# Sequence changes in a minibinder against a Listeria methyltransferase

The target was methylated-DNA--protein-cysteine methyltransferase from Listeria.

Target sequence: MFYGTMQEQGLVLAKTKTGVCYIGNSLDQLKSWKKRHLPKEDLQYDEARLALEKQQLLDYYQGKRQTFDFPLDLEATPFSKSVYQALQQIPYGHTTTYGEIAEKIGRKAAVRAVGRAIGANPIWIVIPCHRVIGKDGSLTGYAGGLDMKTALLALEKAQK

Starting binder: SSEDVREMFREILAVIRRLRKRGEKVTPRTIRRIYQIFFFRFSSRGDLREAERELDRLIREYQ

The two are predicted to dock like this:
């Protein structure tokens, strides 16, 4: 698998032959995630292999792009995959609740487990977990921190 | 332009206000991370120095 960085955005990206498997803010966190989920993959630094994905993320930050069309490699349980697929359906500039995601995947009694899956999202921004908020409008766990979540929501509203 | 930098920092300040309203601690690291999210949309080569000066000024208020 290959990795690269978006230094000005503070992001680390990685992809397998299947597609992007990780977007986060720390190489150490990427290495820990890889050890747990893809222990047999070799991790190699190669910015050129991520050029397309980095350009789409740059376009997103610039307000020129609202959706992403590169392949993903979702290394997750069937339950977590269903959560991430439901997240991908939340439109740019919109929010939903944890309870609504649980209901959408047919698991309305599993709101806590939905929250844990969202907090473990390995592919930030592209799987838009920042668009999920509490029923009362409260911000709960976000893998990138509440500051990033708040700023991404503000960025998306400024582009509409 | 100077107006683009002003607009960017209006957005950054709005995010900071929302975080403080929720009881979140706002540190220089917090401000730098917010800046990174907005930077690319509002910046040009001519705006970089002005944006960095405004960032430094804002960060000093939170030390």

All structures were computed rather than measured, and the effect of each replacement was inferred from the predicted interface.

1. T30R was predicted to be strongly deleterious. The threonine, in the binder's second helix, had rested against target D147, and with arginine there the binder could not be placed reliably. Although its charge complements aspartate, arginine was perhaps too long for a site where binder R33 already paired with D147.

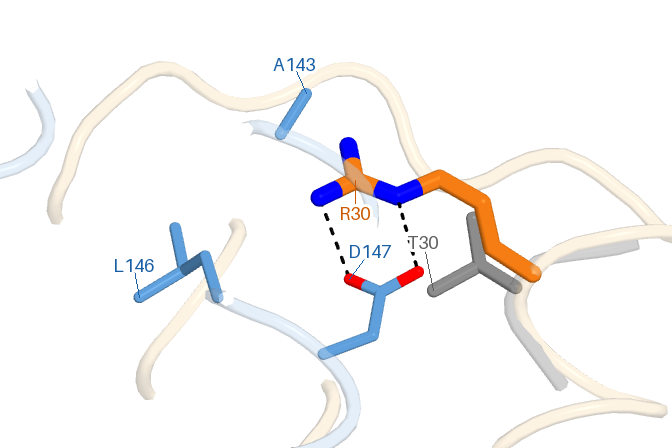
T30R near target A143, L146 and D147, with the old side chain gray, the new one orange and target residues blue. In every panel, a dashed line is a polar contact in that particular model; only those that persist from model to model count as bonds in the text.

2. E24V+I34K+Q36R was heavily disfavored by the calculation, which found no convincing complex. Binder loop residue E24 had lain against target L146, while in the second helix I34 had grazed target D147 and A151, and Q36 had met E8 and Q9. A lysine charge beside A151 may have been costly, but the replacements were not separated.

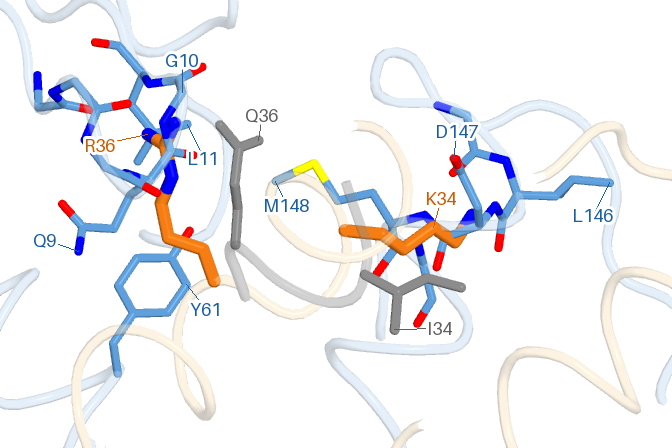
Q36R and I34K, superimposed on the baseline pose, near target E8, Q9, D147 and M148.

3. For Q36M+F38L+F40L, the prediction was again strongly deleterious, with no well-defined binding mode. Besides changing the glutamine next to target E8 and Q9, this variant removed two rings from the second helix: F38, which had covered target A151, A154 and L155, and F40, which had touched L58. Leucine may have filled the F38 site poorly, though any of the three could have been responsible.

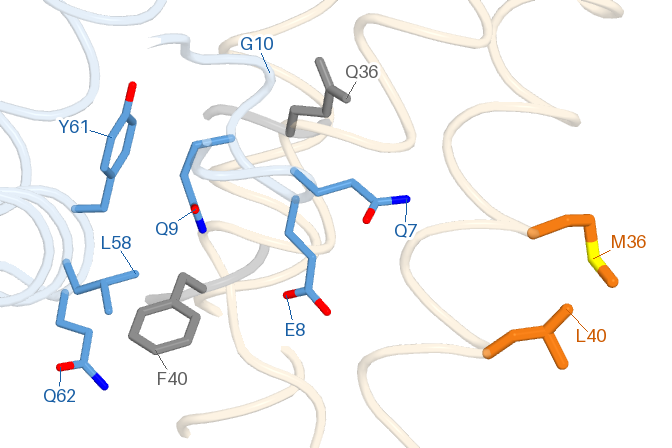
F40L and Q36M, overlaid on the baseline pose, beside target E8, Q9, L58 and Y61.

4. The calculation strongly disfavored I37W. The isoleucine had projected from the second helix into a hydrophobic patch formed by target Y61, M148, A151 and L155. No reliable arrangement emerged with tryptophan, suggesting that the indole was too bulky to fit.

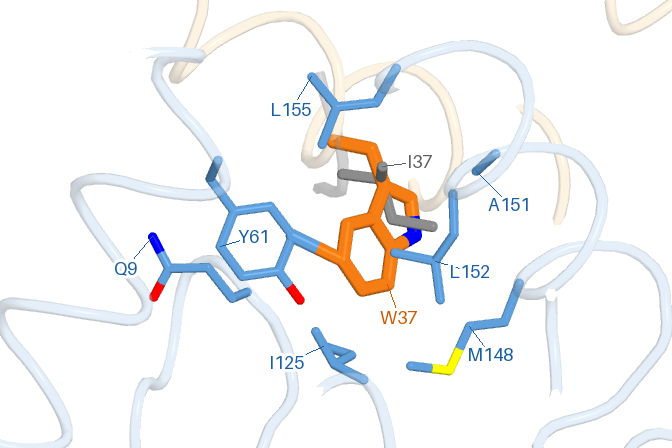
I37W among target Y61, M148, A151, L152 and L155.

5. E24H+F39R+F40Y was predicted to be deleterious. Histidine kept the loop's contact with target L146, and arginine formed a salt bridge with target E8 where F39 had had no consistent partner. Tyrosine exchanged target L58 for packing against E8, Q9 and Y61, with hydrogen bonds to E8 and Q9. Binder R22 also gained a hydrogen bond to the backbone of target G137. These added interactions did not account for the poorer result.

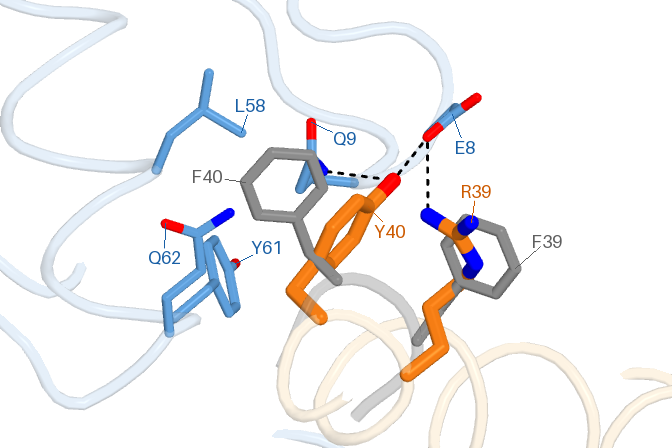
F40Y and F39R facing target E8, Q9, L58 and Y61.

6. V15Q proved strongly deleterious in the prediction, leaving the binder's position uncertain. The valine, in the first helix, had sat against target T150 and A151. That surface probably suited a compact nonpolar group better than a longer amide needing hydrogen-bond partners.

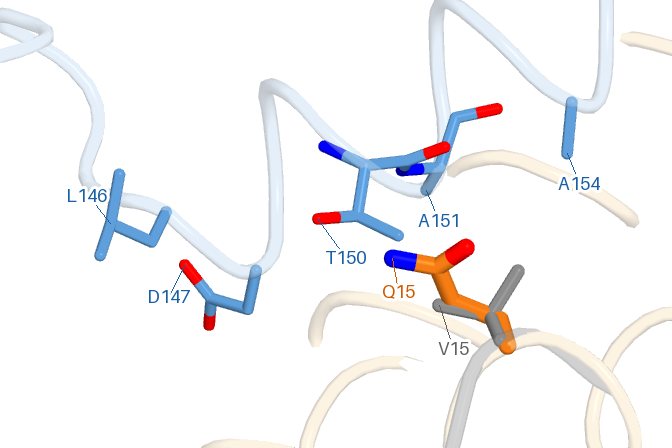
V15Q, placed on the baseline pose, opposite target T150, A151 and A154.

7. I37V was predicted to be neutral and was not kept. Valine retained target Y61, A151 and L155 and traded M148 for L152, while binder R33 gained packing against target D147. The patch apparently accommodated either β-branched side chain.

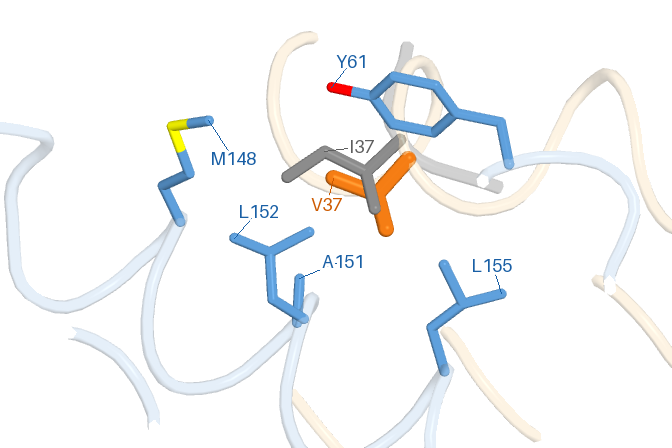
I37V with target Y61, M148, A151, L152 and L155.

8. R41Q was strongly disfavored. The arginine, farther along the second helix, had lain against target Q62 and L155, and the glutamine variant gave no dependable complex. Reach, positive charge or both may have mattered here.

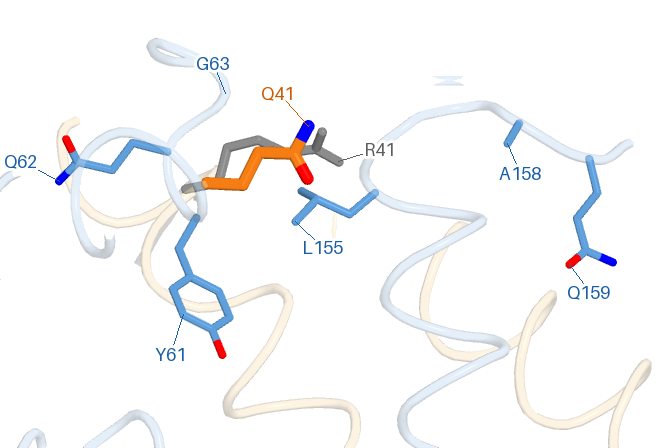
R41Q near target Y61, Q62, L155 and A158.

9. F40A was predicted to be highly beneficial and became the baseline. The phenylalanine had leaned on target L58, whereas alanine only brushed Q9, L58, Y61 and Q62. Since the alanine made so little contact itself, the likely explanation was that removing the ring let the second helix seat more comfortably.

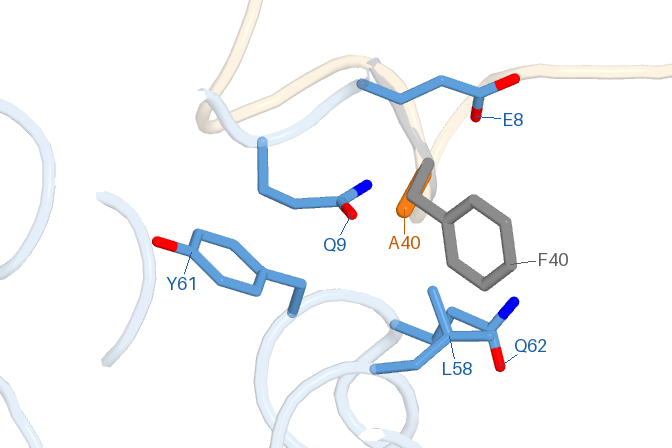
F40A opposite target Q9, L58, Y61 and Q62.

10. The calculation favored V26I+I34V+I37V, which was carried forward as the baseline. Binder loop position 26 made no lasting target contact with either side chain. V34 settled against target A151, which isoleucine had only skimmed, and V37 met A151, L152 and L155 in place of Y61, M148 and A151. Binder R33 added packing against target D147. Smaller side chains may have allowed a closer fit, but the gain could not be assigned to one replacement, and I37V alone had been neutral in the earlier background.

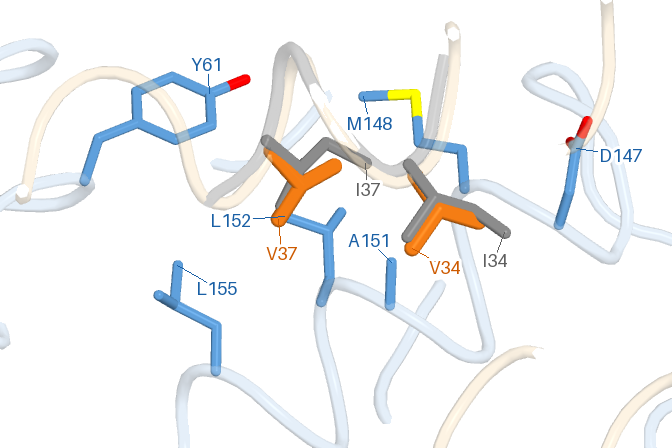
I37V and I34V against target Y61, A151, L152 and L155.

11. R41K came out neutral in the prediction, so arginine stayed. In this baseline it packed against target L155 and hydrogen-bonded to that residue's backbone. Lysine instead lay against target Q62, close to the like charge of K157. Taken with R41Q, this suggested that a long, basic side chain mattered more than that particular hydrogen bond.

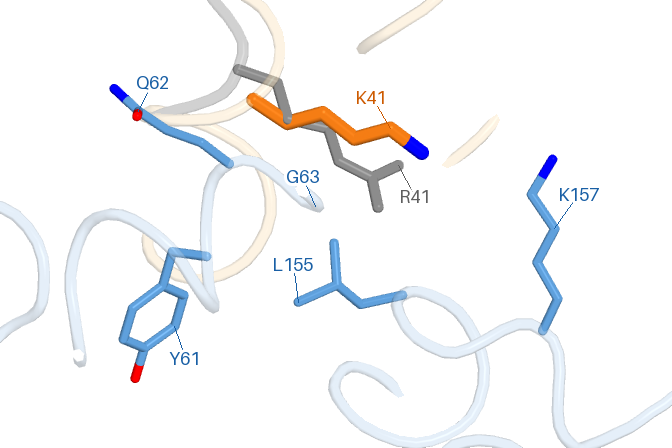
R41K near target Q62, L155 and K157.

12. L19S+R22S+R41I was predicted to be severely deleterious, and no trustworthy complex was obtained. In the first helix, L19 had packed against target D147 and T150, and R22 had touched L139 and hydrogen-bonded to T150. Serines would be too short to reproduce much of this, and isoleucine could not supply the side-chain hydrogen bond from binder R41 to target L155. Their individual costs remained unknown.

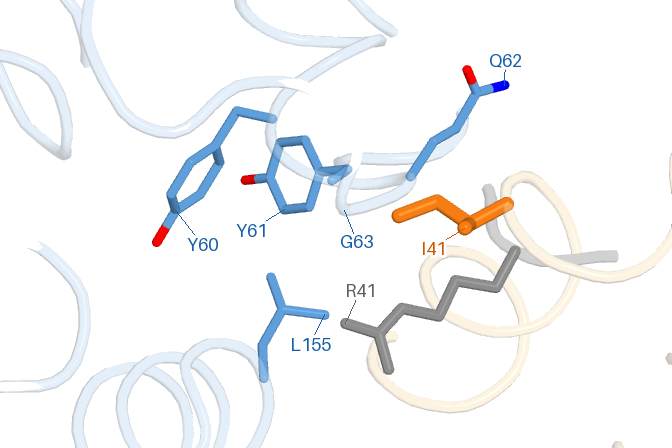
R41I, superimposed on the baseline pose, beside target Y61, Q62 and L155.

13. E24D was disfavored by the calculation. The loop glutamate had rested on target L146, which aspartate scarcely reached, and binder R41 lost its hydrogen bond to the target L155 backbone. With charge unchanged, the missing methylene seemed the likely cause, though the link to R41 was unclear.

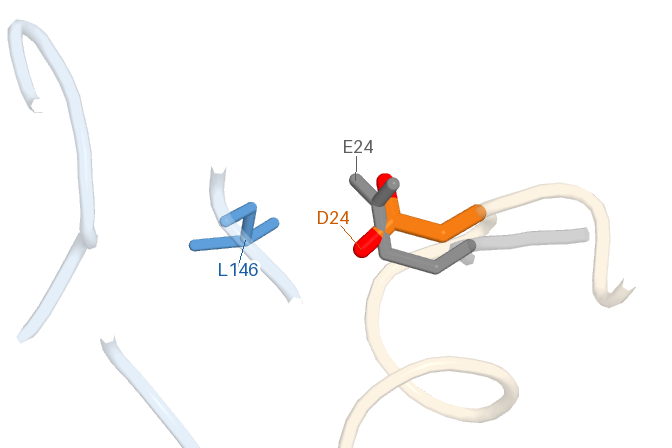
E24D next to target L146.

14. A strongly deleterious effect was predicted for Q36R+F39M+A40Y. Arginine gave up the glutamine's contact with target Q9 and only grazed E8 and G10, while methionine loosened the contact that F39 now made with E8. Tyrosine reached target Q62 as well as the alanine's partner, Y61. Binder L19 gained target L146, but binder R41 no longer packed against L155. The result was consistent with crowding at position 40, without isolating it.

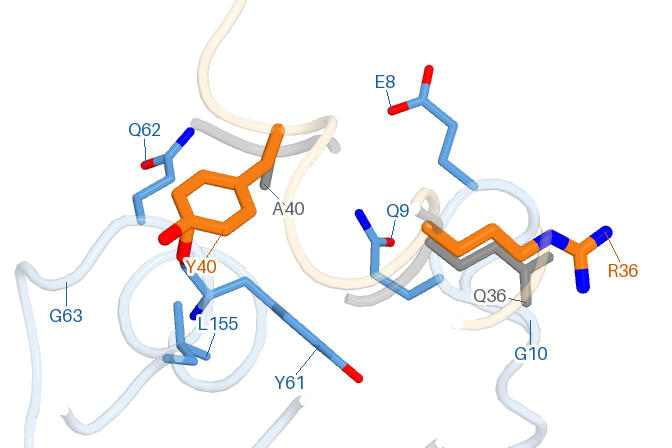
A40Y and Q36R near target E8, Q9, Y61 and Q62.

15. E11Q+A40F+I59M was also strongly disfavored. Q11, in the binder's first helix, came only into glancing contact with target A158, and position 59, in the third helix, remained without a steady partner. The restored phenylalanine met target Q9, L58 and Q62, whereas alanine had met Y61. Given the F40A result, the ring was the leading suspect.

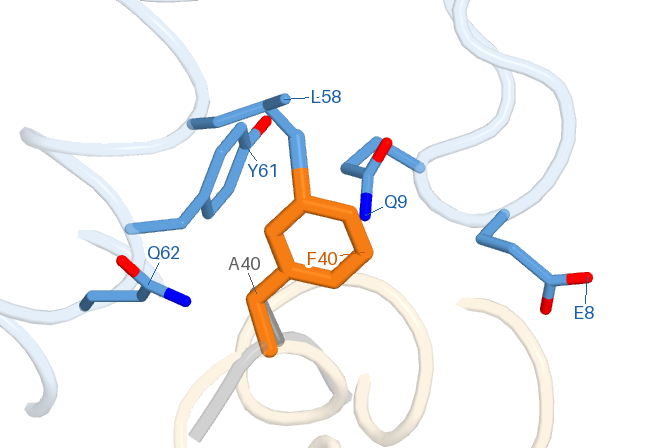
A40F facing target Q9, L58, Y61 and Q62.

16. V37L was predicted to be markedly deleterious, with the binder no longer reliably docked. Valine had fitted against target A151, L152 and L155. Because isoleucine, an isomer of leucine, had been accommodated earlier, shape was probably the issue: leucine branches one carbon farther from the backbone.

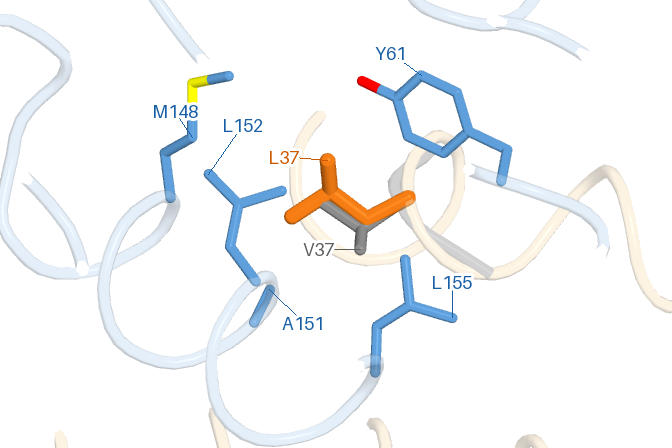
V37L among target Y61, A151, L152 and L155.

17. The calculation went strongly against R18E+L19A+F39K and yielded no clear binding mode. Binder R18, in the first helix, had touched target T150, L19 had covered D147 and T150, and F39 had rested on E8. Shortening the leucine was a plausible cause, but the two charge changes confounded that reading.

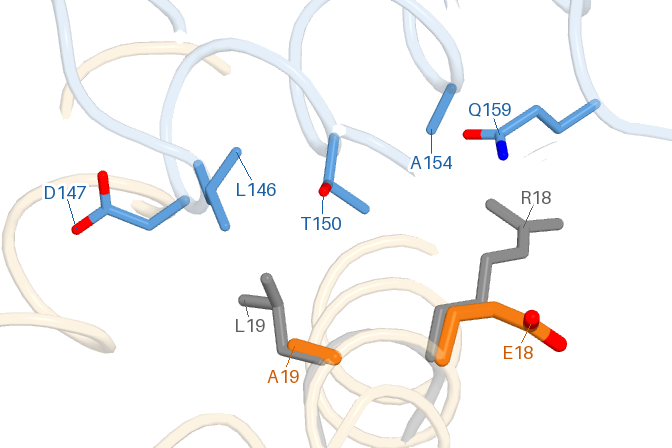
L19A and R18E, overlaid on the baseline pose, near target L146, D147 and T150.

18. L19R, too, was predicted to be strongly deleterious, and its placement on the target was unresolved. Leucine had packed against target D147 and T150, and the nearby carboxylate did not make arginine an adequate substitute. Together with the serine and alanine variants, this pointed to a need for a medium-sized hydrophobic side chain.

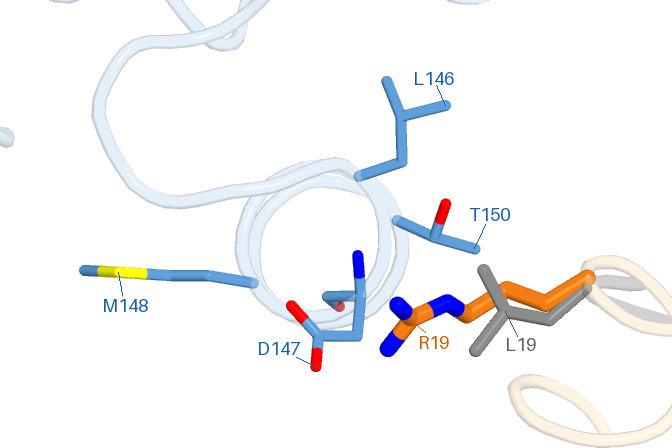
L19R, placed on the baseline pose, beside target L146, D147 and T150.

19. E7D+R18E+F42Y was predicted to be beneficial and became the baseline. Glutamate kept the arginine's contact with target T150, and binder positions 7 and 42, in the first and second helices, had no persistent target contact before or after. Binder A40 lost its packing against target Y61. The contacts did not explain the gain, but R18E was evidently tolerable in this combination, shifting suspicion in variant 17 toward L19A or F39K.

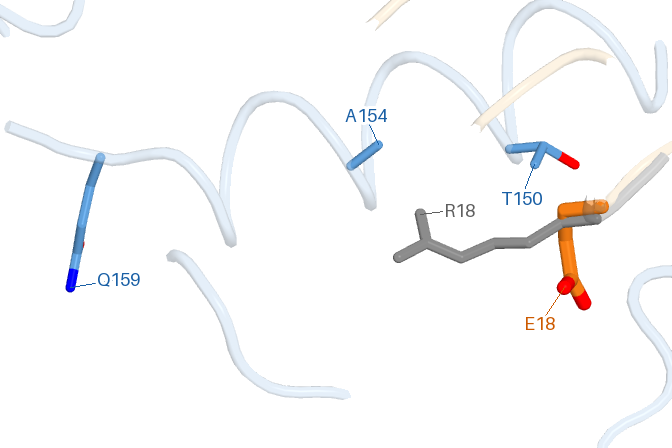
R18E near target T150, A154 and Q159.

The best design was variant 19, which carried E7D+R18E+V26I+I34V+I37V+F40A+F42Y. The calculation strongly favored it over the starting binder and placed it on the target with confidence.

Final binder: SSEDVRDMFREILAVIRELRKRGEKITPRTIRRVYQVFFARYSSRGDLREAERELDRLIREYQ

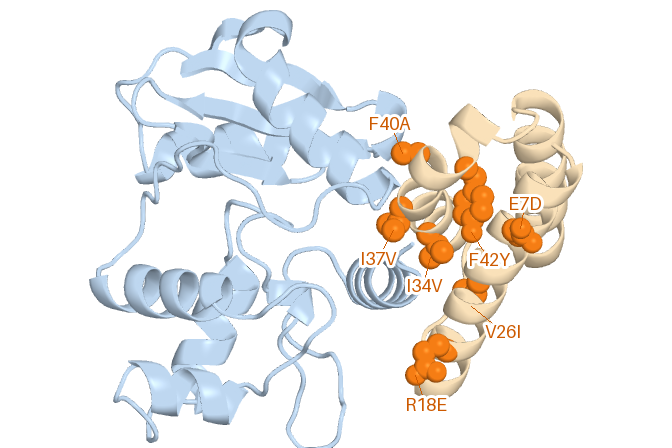
The final complex, with the target pale blue, the binder pale orange and side chains that differ from the start shown as orange spheres.

Overall, the predictions favored compact hydrophobic side chains against the target helix running from L146 to A158. Binder V15 and L19 covered target L146, D147, T150 and A151 between them, while V34 met A151 and V37 met Y61, A151, L152 and L155. Position 37 accepted valine or isoleucine. Binder F38 lay over target A154 and L155, although its ring was never tested alone. Position 40, facing target L58 and Y61, did best as alanine.

Around this core, the favored design used long polar side chains. Binder R41 hydrogen-bonded to the backbone of target L155 and A158, with lysine a neutral alternative, and E24 reached target L146 better than aspartate did. Binder R22 and R33 hydrogen-bonded to the backbone of target G137 and G144, respectively, and R33 formed a salt bridge with D147, though neither arginine was tested in isolation. Binder E18, Q36 and F39 added contacts with target T150, Q9 and E8, respectively. The calculations argued against glutamine at binder positions 15 and 41, arginine at 19 and 30, leucine or tryptophan at 37, and an aromatic ring at 40.